The target is the Lj965 prophage repressor from Lactobacillus pasteurii: MIDLSNKRNRERLIEYLLNFAFENGIGFIMVKVGLDDPSASYPDTRMMVINTNLSDPNELPFIIAHEIAHLMLKHSRLDFDSSPINGLRTDSNADRYALKMFLEYCKINDFCFDTWFKFAEVFCIPKRCYYLLENYFRMVG

The starting design is a 67-residue minibinder: QFVLSLEELKKASSPEEVLKYVRAFAKSNKITGPFGVVVTDDGVLFRVFNPKDQRERVRELLKNLSD

Folding the sequences together gives this model.
């Protein structure tokens, strides 16, 4: 079973995400600050600060992926487009990017899911992203 | 000599404060590539990206991350 309640499975996914970050020039700091306080990405330094003080540790991989996504999307905009990041649009685009990272992880490891809901349960995907998953699974059938 | 202090990192109240402190350390030590830091109750682990053994460096960092 690959669900994230197993610490080994959670660490393997985090390892994948952090290797992806390093390969893309992204550094990171993992630290406990206030309980469930938001993590943050800093485009000027290409660094992310990940709050590991979480009431649900199973949420950590998606939080990491979301912050990586902010840095990936900012770099892409700066290379081609000087528009400032819009907070609401940036978060939605970051969620889409983070989901792609999880889907690629599944592809590399031959993990298959019958339904989007099972995928969301296994990977602790936030409810705000369910419509994105449902759309993806409908398209690939 | 600039050394990462667990006590100073524990005083930080925000991700920005943590980043500022860690960046000062990296600058003082002339670290120009990506790096990872894991802060635990027992200490601070710092690793610079090395393509030759990147996976091992990431594993070392995660090994010290407590639930």
């Amino acid at each position: 079973m690959i669900d994230l309640s197993n610490k080994r499975n959670r660490e393997r996914l985090i390892e994948y995400l952090l290797n992806f970050a390093f390969e893309n020039g992204i550094g990171f700091i993992m630290v406990k600050v206030g309980l469930d306080d938001p993590s943050a990405s800093y485009p000027d330094t290409r660094m992310m600060v990940i709050n590991t003080n979480l009431s649900d540790p199973n949420e950590l991989p998606f939080i990491i992926a979301h912050e990586i996504a902010h840095l990936m999307l900012k770099h892409s905009r700066l290379d081609f487009d000087s528009s400032p990041i819009n907070g609401l649009r940036t978060d939605s685009n970051a969620d889409r990017y983070a989901l792609k990272m999880f889907l690629e992880y599944c592809k590399i490891n031959d993990f298959c899911f019958d339904t989007w809901f099972k995928f969301a349960e296994v990977f602790c995907i936030p409810k705000r992203c369910y419509y994105l998953l449902e759309n993806y699974f409908r398209m690939v059938g | 000599q600039f050394v990462l202090s667990l006590e100073e990192l524990k005083k930080a109240s925000s991700p920005e404060e943590v980043l500022k402190y860690v960046r000062a350390f990296a600058k003082s030590n002339k670290i120009t590539g990506p790096f990872g830091v894991v802060v635990t109750d027992d200490g601070v682990l710092f690793r610079v990206f090395n393509p030759k053994d990147q996976r091992e460096r990431v594993r070392e960092l995660l090994k010290n991350l407590s639930d």

The binder's first strand pairs with a target strand through backbone hydrogen bonds to Phe28 and Met30. On one side, the binder's second helix covers target Ile29, Val31, Tyr42, Met47 and Val49. On the other, its third helix lies along the target helix bearing Ile14, Glu15, Leu18, Asn19, Phe22 and Glu23. All structures and binding outcomes here are computed, not measured.

Is a binder with phenylalanine 35 to leucine and aspartate 67 to glutamate predicted to be poorer than the starting design? No, about equivalent, so the starting design stays. Leu35, in the pairing strand, keeps the backbone bond to target Phe28 but loses contact with Met47, suggesting that this contact is dispensable. The binder's last residue only grazes target Lys7 in either form.

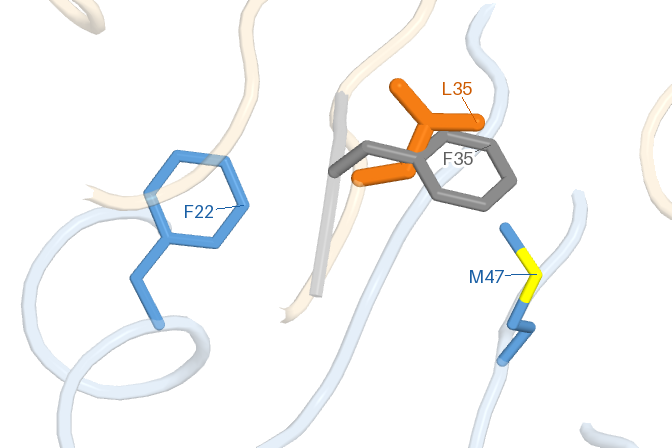
Phenylalanine 35 to leucine beside target Phe22 and Met47, with the old side chain gray, the new one orange and target residues blue. The close-ups each come from a single predicted structure, whose polar contacts are dashed; only those that persist from model to model count as bonds in the text.

Would you class phenylalanine 35 to tryptophan with leucine 61 to valine as affinity-enhancing, affinity-reducing or neutral? Strongly affinity-reducing, by prediction. Trp35 keeps the old contacts and reaches target Ile29, which binder Val37 stops touching. In the third helix, the shorter Val61 loses target Phe28, while binder Gln54 and Val58 also lose some packing. Crowding at 35, a gap at 61 or both could be responsible.

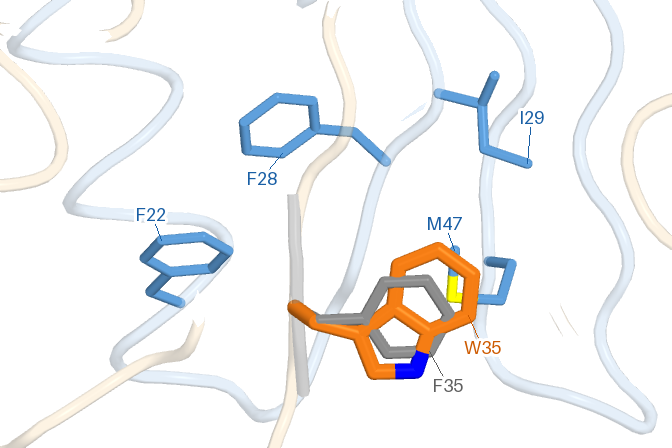
Phenylalanine 35 to tryptophan among target Phe22, Phe28, Ile29 and Met47.

Does the binder bind better with asparagine 50 to threonine? No, it is predicted to bind worse. Neither residue at this loop position touches the target steadily, so the contacts offer no explanation. Asparagine may suit the loop's own shape better.

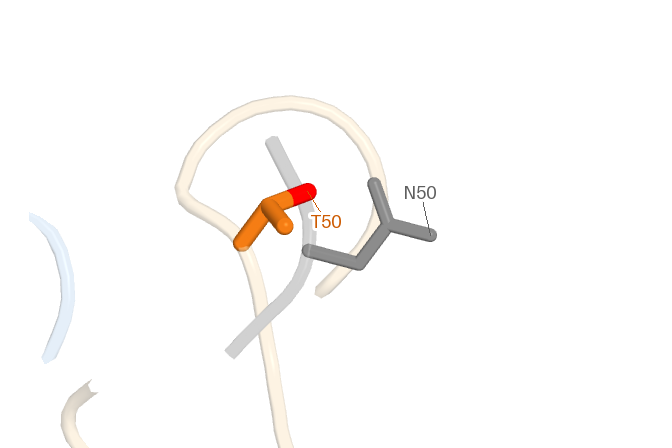
Asparagine 50 to threonine, with no target residue close enough to draw.

What do leucine 62 to aspartate and leucine 65 to tyrosine together do to affinity? They lower the predicted affinity sharply. In the third helix, Leu62 rests against target Ile14, Glu15 and Leu18, and Leu65 against Thr52. Neither replacement holds a steady contact, and binder Gln54 loses its hydrogen bond to target Asn19. A negative charge near hydrophobic residues and a glutamate is a plausible cause, though the tyrosine may contribute.

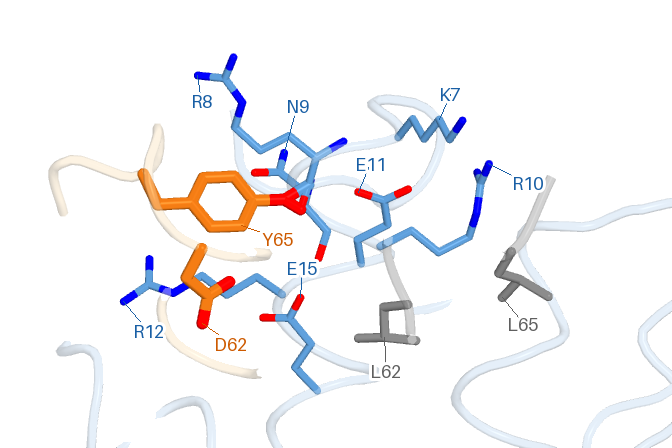
Leucine 62 to aspartate and leucine 65 to tyrosine near target Lys7, Glu11 and Glu15, with the old binder laid onto the new pose.

What verdict would you give leucine 62 to valine? Favourable: predicted binding goes up, and this becomes the best design so far. Val62 keeps target Ile14 and Glu15 and exchanges Leu18 for Glu11, while binder Leu65 now reaches Ile14. A smaller side chain that is still hydrophobic may let this end of the helix settle more comfortably.

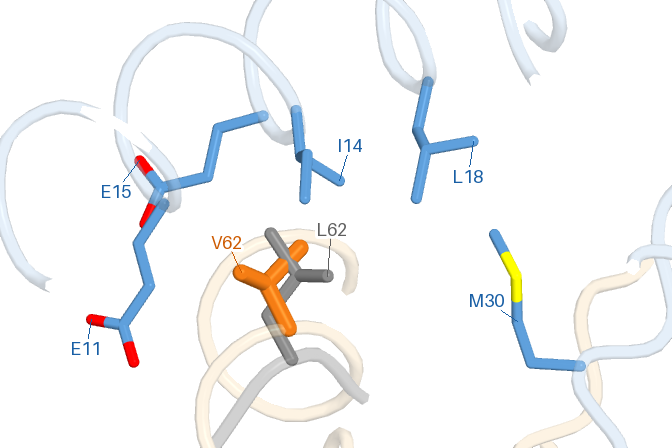
Leucine 62 to valine near target Glu11, Ile14, Glu15, Leu18 and Met30.

Is a variant with leucine 19 to isoleucine and glutamine 54 to tyrosine a poorer binder than the best design so far? Yes, it is predicted to be poorer. In the second helix, Ile19 keeps target Tyr42 but trades Met47 for Val49. In the third, Tyr54 still hydrogen-bonds to target Glu23 but gives up glutamine's bonds to Asn19. Binder Val18 and Val58 also lose target Val31 and Phe22, respectively. This round cannot separate the two changes.

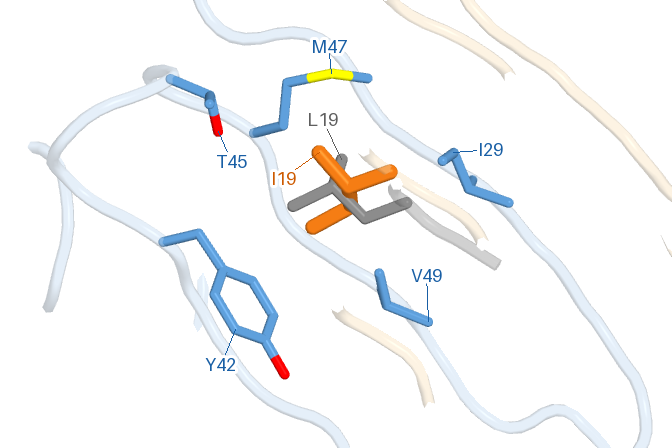
Leucine 19 to isoleucine near target Tyr42, Met47 and Val49.

Is aspartate 67 to glutamine affinity-enhancing, affinity-reducing or neutral? Neutral in the prediction, and it is not carried forward. Asp67 only brushes target Lys7, and Gln67 has no lasting contact. A negative charge at the binder's tip seems to add little.

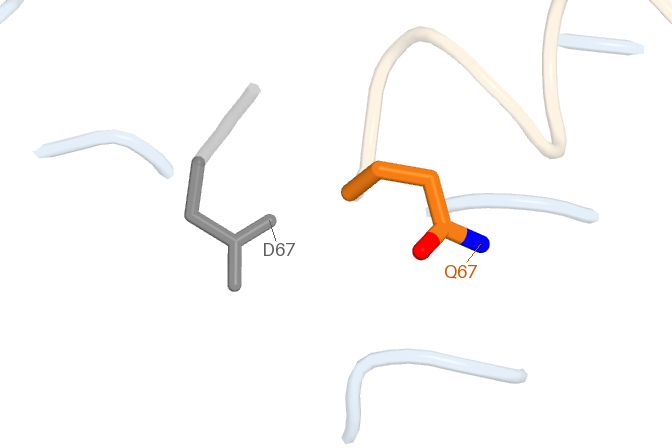
Aspartate 67 to glutamine, with the old binder laid onto the new pose and no target residue near enough to draw.

Does the binder bind better with valine 58 to alanine? No, the modelled binding is worse. Val58 nestles among target Glu15, Leu18, Asn19 and Phe22. Alanine loses Phe22 and scarcely reaches the others, and binder Gln54 loses its hydrogen bonds to Asn19. Valine's bulk probably fills this hollow and steadies the third helix.

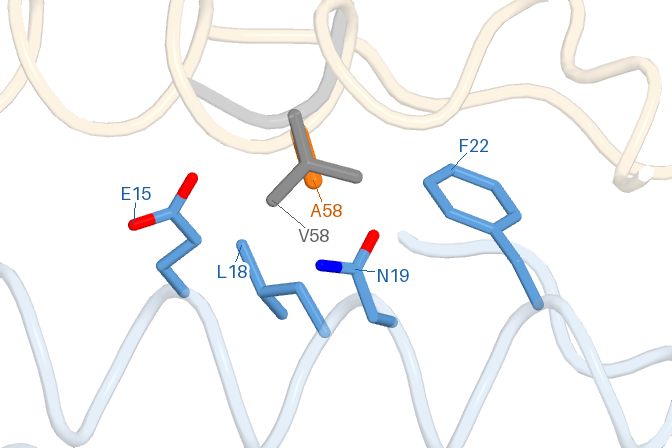
Valine 58 to alanine facing target Glu15, Leu18, Asn19 and Phe22.

What happens to affinity with proline 34 to leucine and phenylalanine 35 to glutamate? It is predicted to fall steeply. Pro34, in the loop leading into the pairing strand, normally touches target Phe22 and Gly25, while Phe35 meets Met47. The variant cannot be placed reliably on the target, so its contacts are unknown. Losing proline's rigidity or bringing a charge to a hydrophobic surface could each do harm.

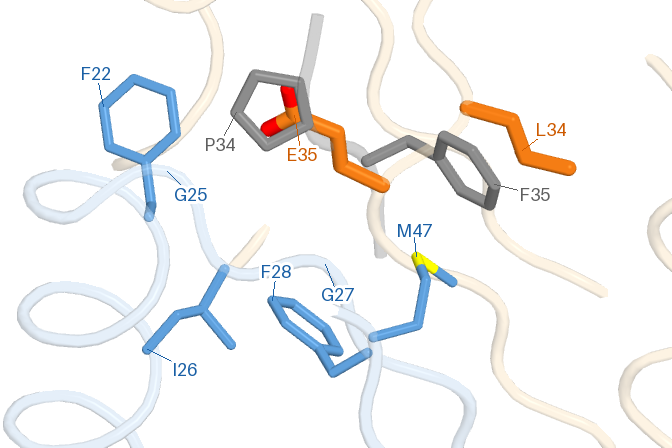
Proline 34 to leucine and phenylalanine 35 to glutamate near target Phe22, Gly25, Phe28 and Met47.

How would you judge proline 34 to alanine with phenylalanine 35 to threonine? Very unfavourable: computed binding drops far, again without a trustworthy bound arrangement. No charge is added this time, so charge cannot explain both rounds. Each removes the proline and makes position 35 more polar, and either feature may unsettle the start of the strand.

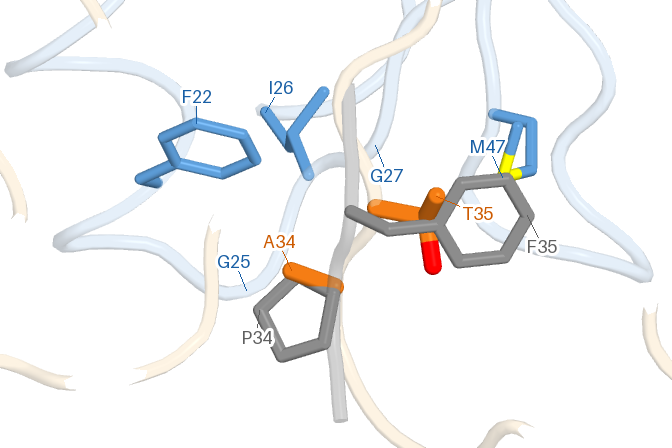
Proline 34 to alanine and phenylalanine 35 to threonine near target Phe22, Gly25 and Met47.

Does glutamate 16 to serine make a poorer binder? No, an equivalent one by prediction, and the change is not kept. Both residues touch target Tyr42 from the second helix. Ser16 also shows a backbone hydrogen bond to it, but glutamate makes that bond in the starting design too. The long acidic side chain appears unnecessary.

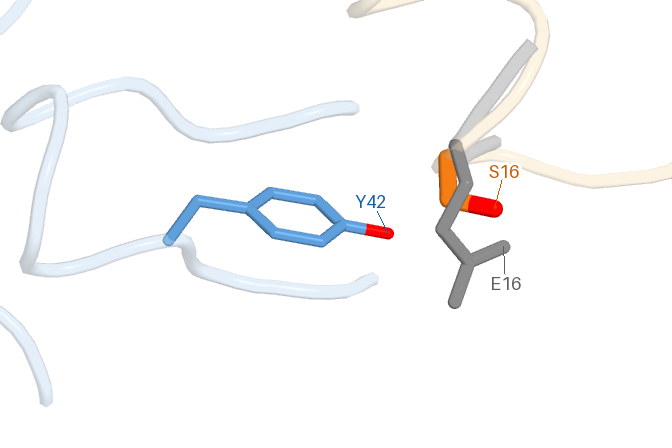
Glutamate 16 to serine beside target Tyr42.

How would you classify the effect of valine 39 to threonine on affinity? As neutral in the model, so valine stays. Threonine has a similar shape and preserves both the strand pairing with target Met30 and the contact with Val31. It adds a hydrogen bond to the Met30 backbone, and binder Ser66 gains one to target Lys32. These may do little more than replace bonds to water.

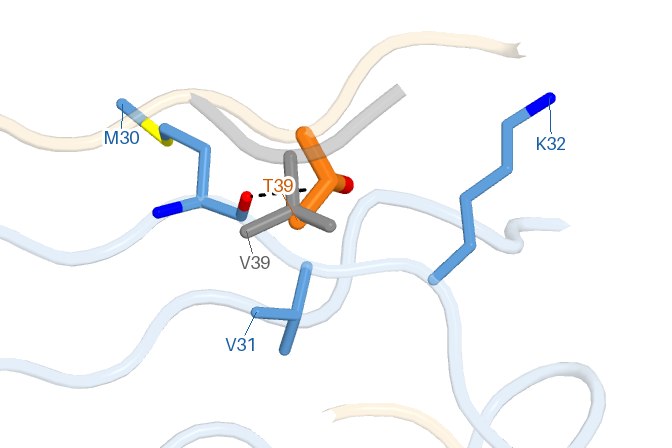
Valine 39 to threonine alongside target Met30, Val31 and Lys32.

Is binding better with glycine 36 to methionine and arginine 55 to asparagine? No, it is expected to be worse. In the pairing strand, Met36 presses against target Phe22 and Phe28, which glycine hardly touches. In the third helix, Asn55 turns a glancing contact with target Asn19 into a hydrogen bond. Yet binder Val58 loses target Phe22. Methionine may crowd that space, although the change at 55 cannot be ruled out.

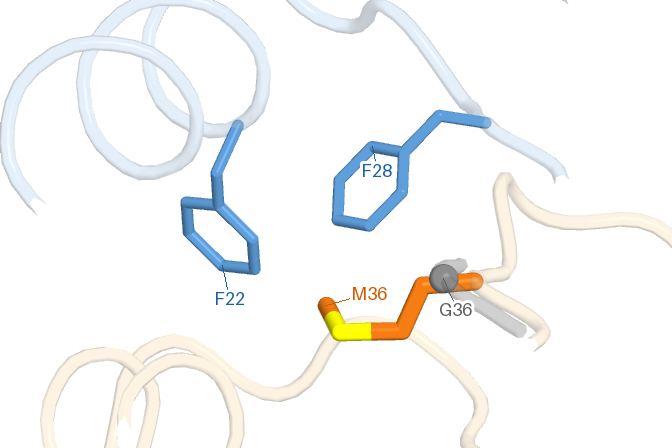
Glycine 36 to methionine next to target Phe22 and Phe28.

What do valine 22 to alanine and valine 38 to asparagine do to affinity? They lower it greatly in the prediction. Ala22, in the second helix, still touches target Ile29, and Asn38, in the strand, still touches Met30. However, binder Val18 loses target Val31 and binder Leu65 loses Ile14. Less bulk at 22 and a polar, poorer strand former at 38 could both loosen the hydrophobic packing.

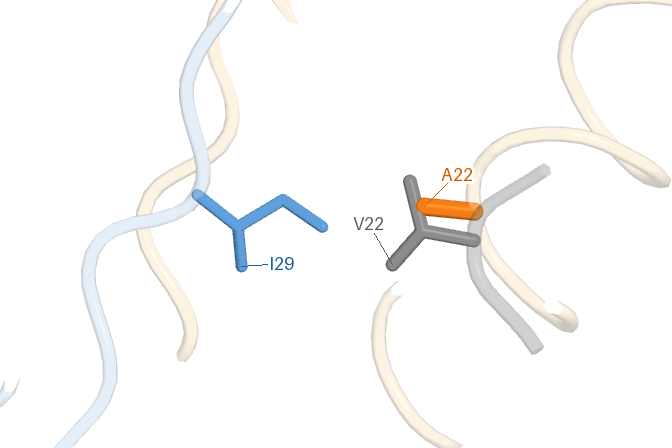
Valine 22 to alanine opposite target Ile29.

What is your verdict on glutamine 54 to histidine? Neutral: predicted binding is about flat, and glutamine stays. His54 leans on target Asn19, as binder Arg55 now does, but gives up the hydrogen bonds to Asn19 and Glu23 and the contact with Phe22. Those bonds therefore seem replaceable, and their loss alone may not explain the earlier round with Tyr54.

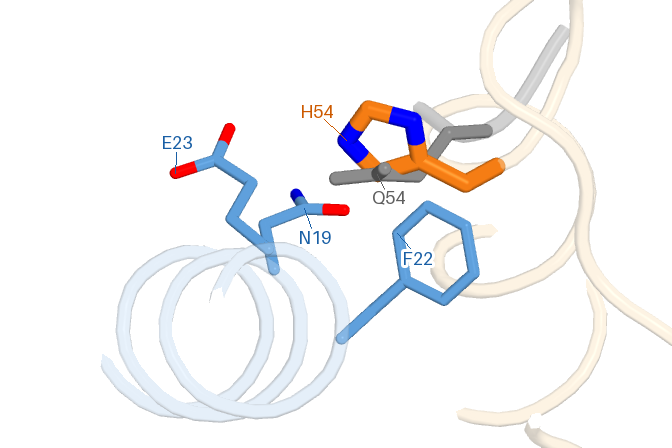
Glutamine 54 to histidine near target Asn19, Phe22 and Glu23.

Is a variant with leucine 19 to tyrosine and leucine 61 to isoleucine a poorer binder than the best design so far? No, it is predicted to be better, and both changes are kept. Tyr19 retains target Tyr42 and Met47 and adds a hydrogen bond to Thr45, plausibly suiting a hydrophobic patch with a polar rim. Ile61 keeps the contact with target Phe28 that Val61 loses. Binder Pro15 gains target Val33, while binder Leu65 leaves Ile14. Neither change is tested alone, so the gain belongs to the pair.

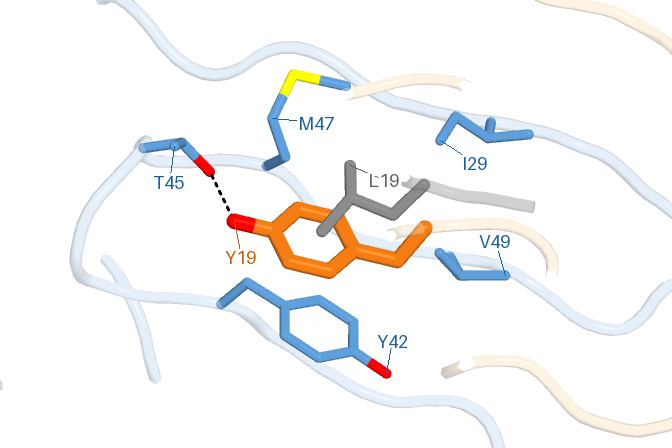
Leucine 19 to tyrosine among target Tyr42, Thr45 and Met47.

The best design overall carries leucine 19 to tyrosine, leucine 61 to isoleucine and leucine 62 to valine. It has a confidently modelled interface and is predicted to bind far better than the start.

Its sequence is: QFVLSLEELKKASSPEEVYKYVRAFAKSNKITGPFGVVVTDDGVLFRVFNPKDQRERVREIVKNLSD

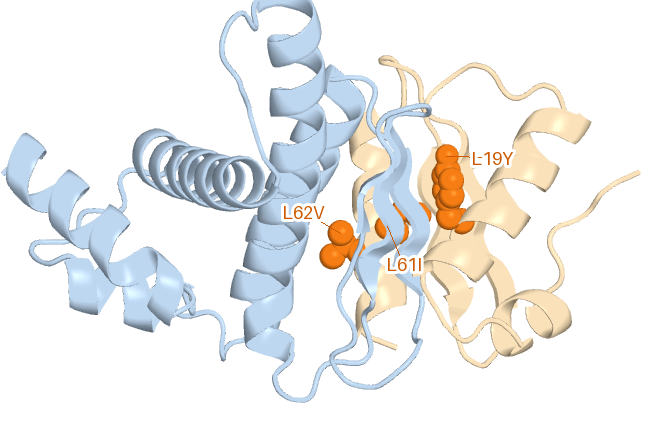
The final complex, with the target pale blue, the binder pale orange and the side chains that differ from the start as orange spheres.

For this target, the predictions favor a binder strand paired with target Phe28 and Met30 through positions 35, 37 and 39, with hydrophobic helix faces on both sides. At the strand, they favor keeping Pro34, phenylalanine or leucine at 35, Gly36 and Val38. In the second helix, they favor Val22 against target Ile29 and Tyr19 reaching across target Tyr42 and Met47 to Thr45. In the third, they favor valine over alanine at 58, isoleucine or leucine at 61, and valine over leucine at 62. Binder positions 16, 39, 54 and 67 tolerate the polar replacements tried singly, whereas Asn50 is worth keeping despite having no steady contact.

The predictions argue against charged or polar residues at binder positions 35, 38 and 62, extra bulk at 35 and 36, and smaller side chains at 22 and 61, though all these warnings come from paired changes. Extra contacts do not by themselves raise predicted affinity here, and a well-fitted hydrophobic side chain appears to matter more.